Substitutions in a minibinder against Thermotoga L-aspartate dehydrogenase

The surface that this binder covers on L-aspartate dehydrogenase from Thermotoga changes character from one end to the other. It begins with a polar patch of loop and helix, passes through a group of positively charged side chains, and ends in a largely hydrophobic patch. A minibinder of 76 residues lays its first helix along this surface, with some support from its third. All structures and outcomes here are computed, so each verdict reflects a predicted interface score and not a measured affinity.

Target sequence: MTVLIIGMGNIGKKLVELGNFEKIYAYDRISKDIPGVVRLDEFQVPSDVSTVVECASPEAVKEYSLQILKNPVNYIIISTSAFADEVFRERFFSELKNSPARVFFPSGAIGGLDVLSSIKDFVKNVRIETIKPPKSLGLDLKGKTVVFEGSVEEASKLFPRNINVASTIGLIVGFEKVKVTIVADPAMDHNIHIVRISSAIGNYEFKIENIPSPENPKTSMLTVYSILRTLRNLESKIIFG

Starting binder sequence: SPENKNFTDEELENAEDELGDLMIGYIAQYKQSNGKDLGDVIKKFEAFLDKIENPDLRKAIAEKVEKFLKELIKSS

The two are predicted to dock like this:
Amino acid sequence: MTVLIIGMGNIGKKLVELGNFEKIYAYDRISKDIPGVVRLDEFQVPSDVSTVVECASPEAVKEYSLQILKNPVNYIIISTSAFADEVFRERFFSELKNSPARVFFPSGAIGGLDVLSSIKDFVKNVRIETIKPPKSLGLDLKGKTVVFEGSVEEASKLFPRNINVASTIGLIVGFEKVKVTIVADPAMDHNIHIVRISSAIGNYEFKIENIPSPENPKTSMLTVYSILRTLRNLESKIIFG
Amino acid sequence: SPENKNFTDEELENAEDELGDLMIGYIAQYKQSNGKDLGDVIKKFEAFLDKIENPDLRKAIAEKVEKFLKELIKSS
């Protein structure tokens, strides 16, 4: 597999380390030589690339996605908070209709998207709750406190890096059906995500408690492995939903 | 175009992750004070920005802080 990686932050570096690619192109902010990686001076999709992995930012999605869609590639997008912008979202999916590309949204830092995708037409609402220790927010609270409640669009204007999960859910069921809640809880010493699905088929709850990476405690290794799973599925004879 | 910036994607990522947690905490502080703590919130952001030694990175993060503050005031 010949890949273009957009973004050489923590996720991009892990993909180079773990992805076992035949050839790697990269596009990033600073030109550095990276062993085994062909760096691009200007943004382009080389003709031998079969797969493009975006792991940079919502701004990179908005900047490069429409050019990428002109190519017969698999396009894996991580920074889905870009789609909380309705104008961009409408333009992107309009271009996708006649695009030779295939677009993939990995599950990222959560689970349960297989259930959500299966029953999306029956979903009434989805609530995503993120529970954080108050100290990680610079707060000294004595009790559990709701510190944010709102739409994905409202959250994307305030803390866009924290809502990729909610944005991916919005892409599946419709952004109007998704509610974001952030809770500071002094009983917690790490982050927890709870995805609550209300539907005509059933009610589902997924609790995600990720173990922080020693190298970067805020980087989700589950996100890295979800991208690697998506990549393996492009070439696998056996695919789990 | 971001290709002319003198900081890495990793440096940006780490700064934005720290900023994200601060934004969440300062939303709570601002709301609890009914907006009276705005001056204190601004000073805390200035202190965070002052810790960023790279001027191009500081400018990129400052633009995000400015957008955040405008949105916070508008939504109150």

Each mutant is made from the running best and compared with it, beginning with the starting design.

The first mutant carries K5Y. Binder K5 lies in the loop before helix 1 and only grazes target R29 and I30. The mutant is level with the start by the score and is set aside. The tyrosine rests against target R29, but this peripheral contact appears to add little.

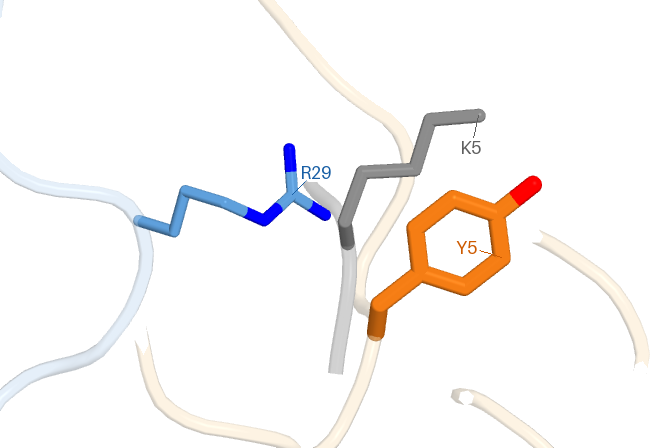
Binder K5Y beside target R29, with the old side chain in gray, the new one in orange and the target in blue. Each close-up shows one of several predicted models, with close polar atoms joined by dashes; the text goes by what most predictions agree on, which may be fewer bonds.

Next is E13Y, in helix 1, where the glutamate lies against target N10 and hydrogen bonds to its backbone and side chain. The score is essentially unchanged. The tyrosine leans on target R161 instead, and binder M23 and A28 gain contacts at the hydrophobic end, which may offset those lost at the polar end.

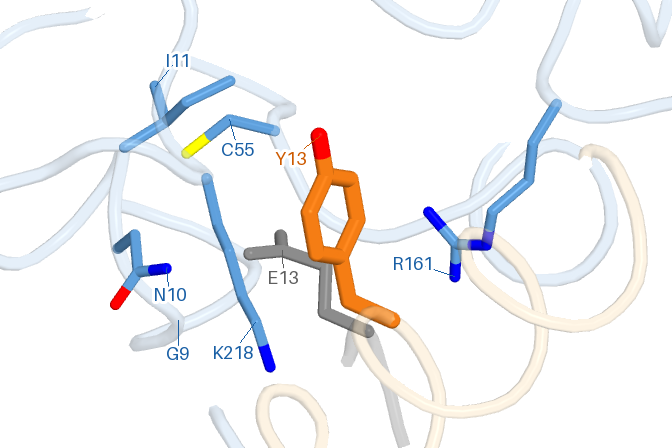
Binder E13Y with target G9, N10, R161 and K218.

D9E lengthens an acidic side chain early in helix 1. The aspartate hydrogen bonds to the backbone of target M8 and touches target D28, which shares its negative charge. By the score, the two designs are comparable. The glutamate forms a salt bridge with target R29, but it gives up the backbone bond and stays near target D28, so any repulsion probably persists.

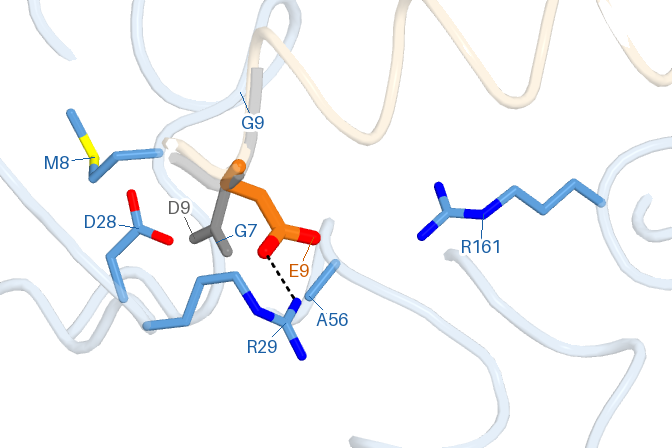
Binder D9E among target M8, G9, D28 and R29.

Farther along helix 1, G25I replaces a glycine that is only just within reach of target L137 and L139. This mutant is neither superior nor inferior by the score. The isoleucine meets both leucines, but other contacts disappear, including that of binder I27 with target L158, and the gains and losses may cancel.

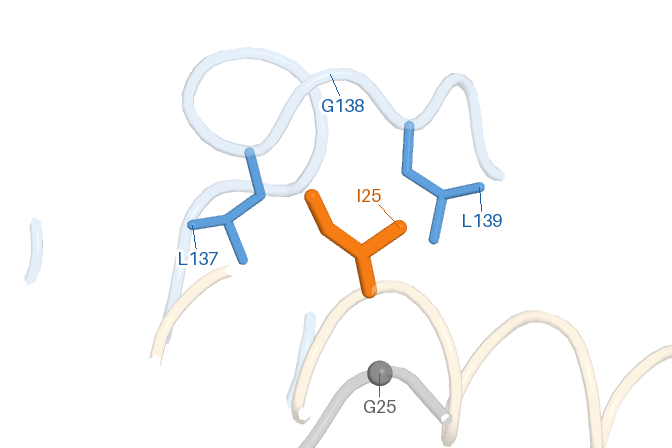
Binder G25I beside target L137, G138 and L139.

D9N exchanges the aspartate next to target M8 and D28 for a neutral amide of similar size. The result is a near tie with the start. The asparagine hydrogen bonds to target D28 but no longer to the backbone of target M8. Removing the like charge is apparently not sufficient in itself.

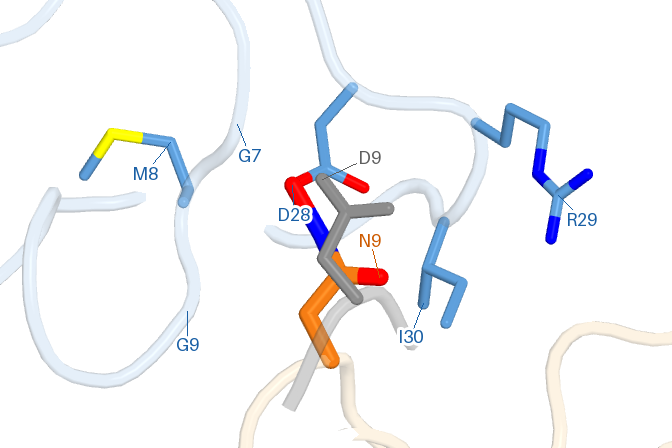
Binder D9N with target M8, D28 and R29.

A double mutant combines D9Y, at the same site by target M8 and D28, with M23F, at a helix 1 methionine that brushes target L158. It scores about the same as the start. Binder Y9 spreads over target G7, D28, R29, A56 and A60, and binder F23 meets target F159. Binder E10 and E13 lose interactions with target N10, a possible counterweight, though the effects of the two substitutions cannot be separated.

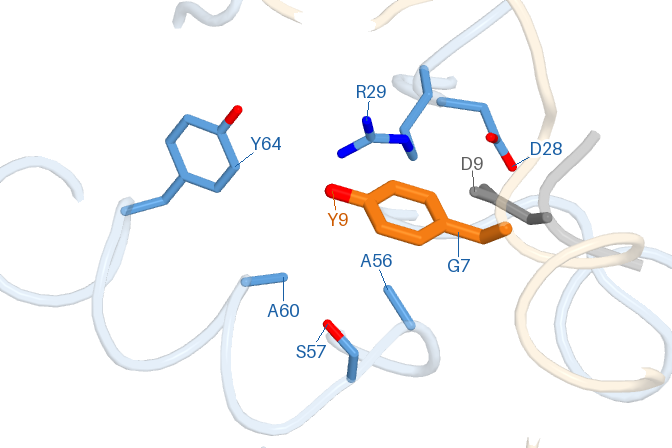
Binder D9Y among target G7, D28, R29, A56 and A60.

D9S puts a small hydroxyl side chain in place of the aspartate that contacts target M8 and D28. This mutant is superior by the score and becomes the running best. The serine hydrogen bonds to target D28 and S31, and its backbone also bonds to target S31. Since neutral asparagine and tyrosine bring no evident gain here, the likely advantage is a side chain that is both uncharged and small enough to settle against this part of the target loop.

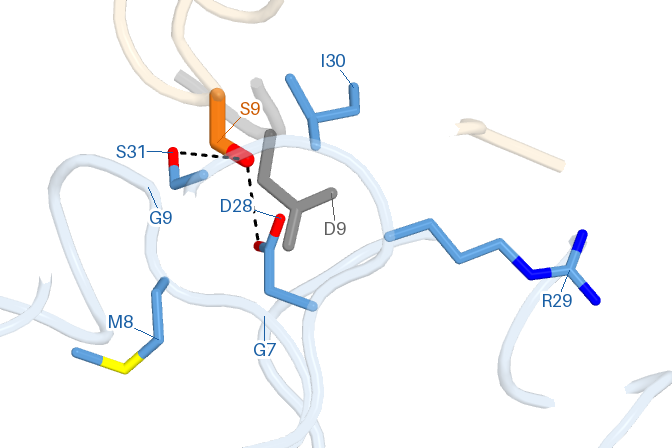
Binder D9S with target M8, D28 and S31.

With D9S carried forward, L72I alters a helix 3 leucine that has no stable contact with the target. The score hardly moves. The isoleucine only skims target L158, probably too lightly for its shape to matter.

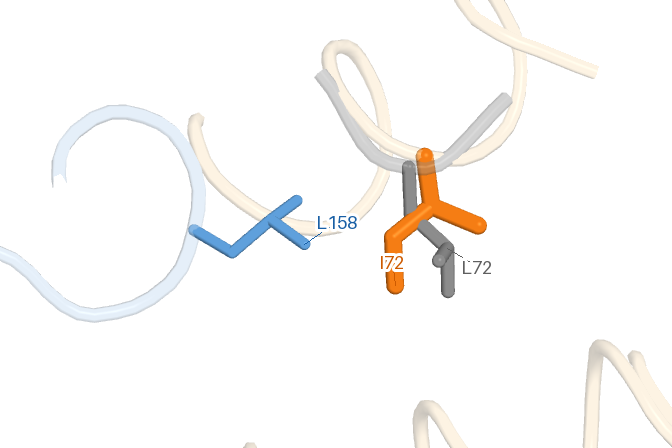
Binder L72I near target L158.

S1L changes the binder's amino-terminal residue, which makes no persistent contact with the target. The mutant is on a par with the running best by the score. The leucine likewise finds no lasting partner, so its hydrophobic surface presumably goes unused.

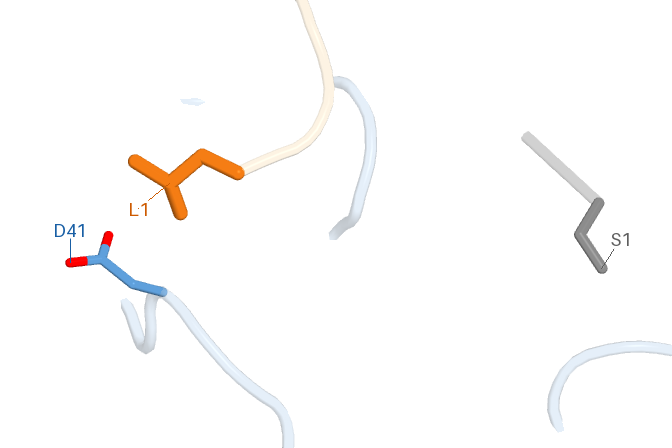
Binder S1L and target D41, with the old binder superimposed on the new pose.

P2Y replaces the neighboring loop proline, which also has no settled partner on the target. By the score, it is equivalent to the running best. The binder shifts, and the tyrosine lies against target Y27, R29, A56, E59, A60 and Y64 while hydrogen bonding to target D28. Binder S9, however, loses its bonds to target S31, so the new patch may simply replace useful interactions.

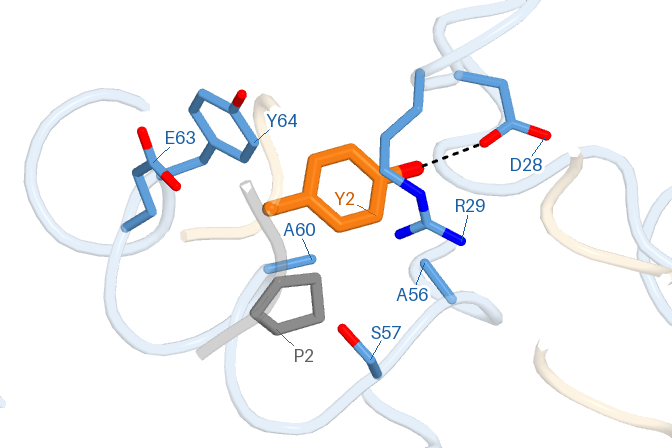
Binder P2Y among target D28, R29, A56, A60, E63 and Y64, with the old binder superimposed on the new pose.

S1R and P2E together place charges at these two disengaged loop positions. The score again shows no clear difference. Binder R1 has no steady partner, and binder E2 makes only glancing contact with target R29 and K32. Opposite charges probably contribute little when they meet so loosely.

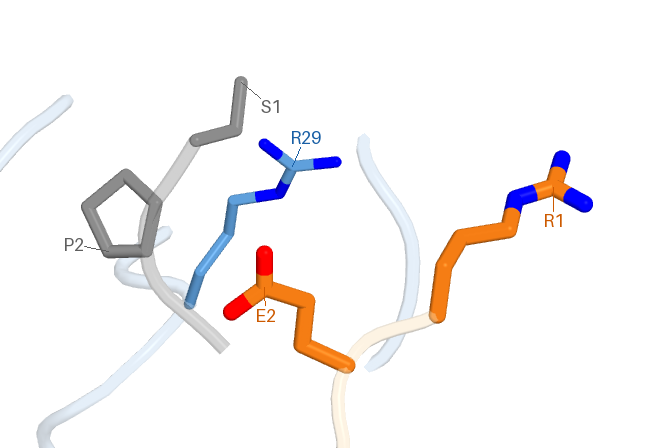
Binder S1R and P2E with target R29, the old binder overlaid on the new pose.

E13P and N14E change adjacent residues of helix 1. In the running best both hydrogen bond to target N10, while binder E13 also touches target G9 and binder N14 touches target K218. The mutant is far inferior by the score. Neither new residue keeps a hydrogen bond to target N10, the binder shifts, and binder S9 loses its bonds to target S31. Proline lacks the amide hydrogen that a helix uses and may distort this turn, while glutamate cannot donate a hydrogen bond as asparagine does. Either could be responsible, although the tolerance of E13Y suggests that losing the E13 side chain is not the whole explanation.

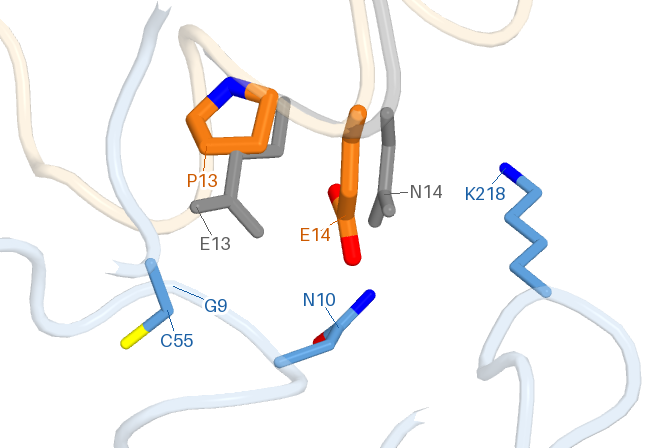
Binder E13P and N14E with target G9, N10 and K218.

A28Y enlarges an alanine that sits late in helix 1, against target V147. By the score this mutant is superior, and the running best now carries D9S and A28Y. The tyrosine keeps the contact with target V147 and extends to target L139 and T145, while binder D21 gains packing against target K132. The ring probably covers nonpolar surface that a methyl group leaves exposed.

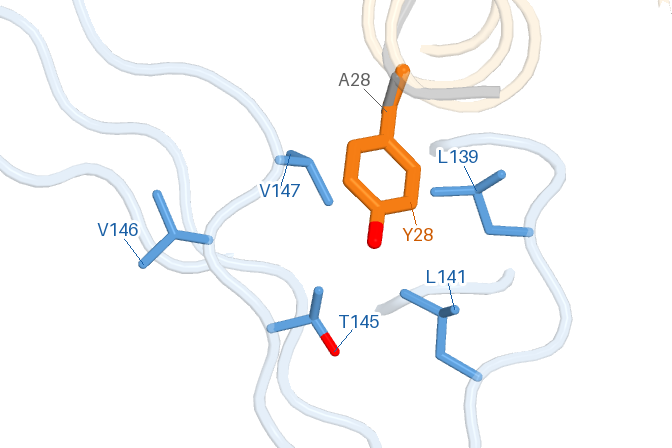
Binder A28Y beside target L139, T145 and V147.

Another helix 1 pair is E13D and I27Y. Binder E13 touches target G9 and hydrogen bonds to target N10, and binder I27 rests on target L158 and F159. The mutant is superior to the running best by the score, and both substitutions are kept. Binder D13 retains the bond to the backbone of target N10 and forms a salt bridge with target R161. Binder Y27 adds target F148 to the isoleucine's partners, and binder M23 now meets target F159. Better charge pairing and broader aromatic packing are both plausible reasons, but neither substitution is tested alone.

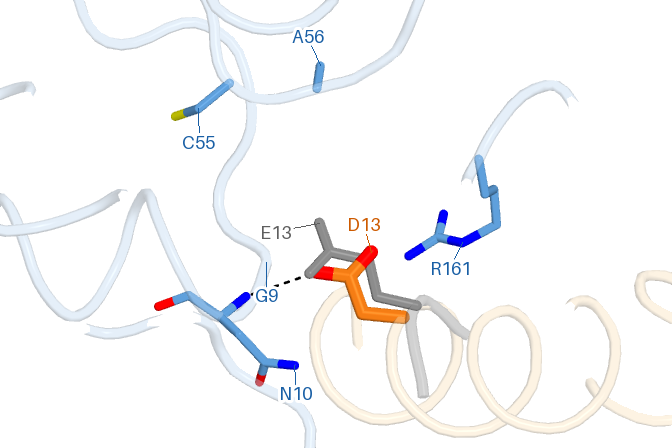
Binder E13D with target G9, N10 and R161.

L22R replaces a helix 1 leucine at the fringe of target S136, L137 and G138. The mutant roughly matches the running best by the score and is not retained. The arginine lies against target G138 without forming a salt bridge. Elsewhere, binder E3 gains backbone hydrogen bonds to target R29 and S31 as binder S9 loses its backbone bond to target S31. The local contacts do not explain this distant rearrangement.

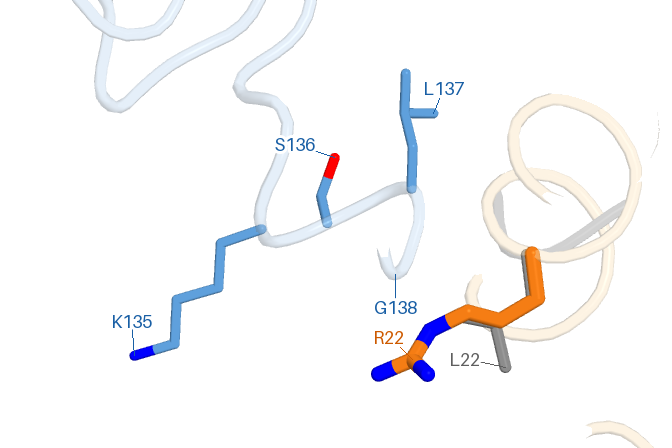
Binder L22R beside target K135, S136, L137 and G138.

The best design overall carries D9S, E13D, I27Y and A28Y. It is far superior to the start by the score, and its interface is predicted with confidence.

Final binder sequence: SPENKNFTSEELDNAEDELGDLMIGYYYQYKQSNGKDLGDVIKKFEAFLDKIENPDLRKAIAEKVEKFLKELIKSS

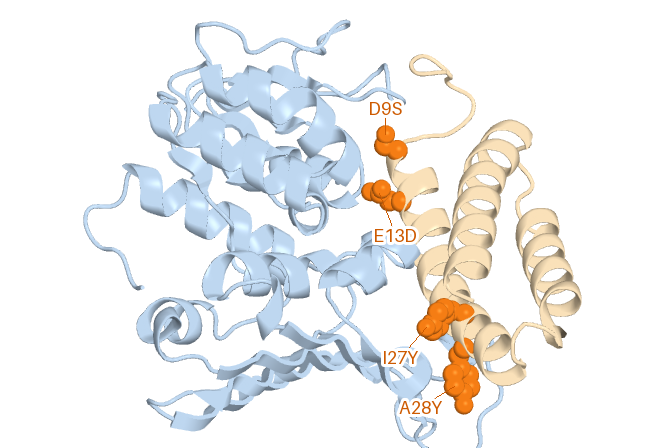
The whole final complex, with the target in pale blue, the binder in pale orange and the side chains of D9S, E13D, I27Y and A28Y as orange spheres.

The predictions favor a helix whose chemistry follows the target surface. At the polar end, they favor a small, neutral hydrogen bonding residue at binder position 9, where serine engages target D28 and S31 and none of the larger replacements tried helps. Binder D13 and N14 supply hydrogen bonds to target N10. Acidic side chains suit the target's basic residues: binder E10 pairs with target K13, binder D13, E16 and D17 with target R161, and binder D21 with target K132.

At the hydrophobic end, the predictions favor large nonpolar or aromatic side chains. Tyrosine at binder position 28 covers target L139, T145 and V147, and tyrosine at 27, supported only in combination with D13, covers target F148, L158 and F159. Binder M23, I24 and F68 complete the modelled patch, although I24 and F68 are never varied. The change to avoid is proline at binder position 13 together with glutamate at 14. Little is expected from substitutions in the binder's amino-terminal loop or at its positions 22 and 72, or from added contacts that displace existing ones.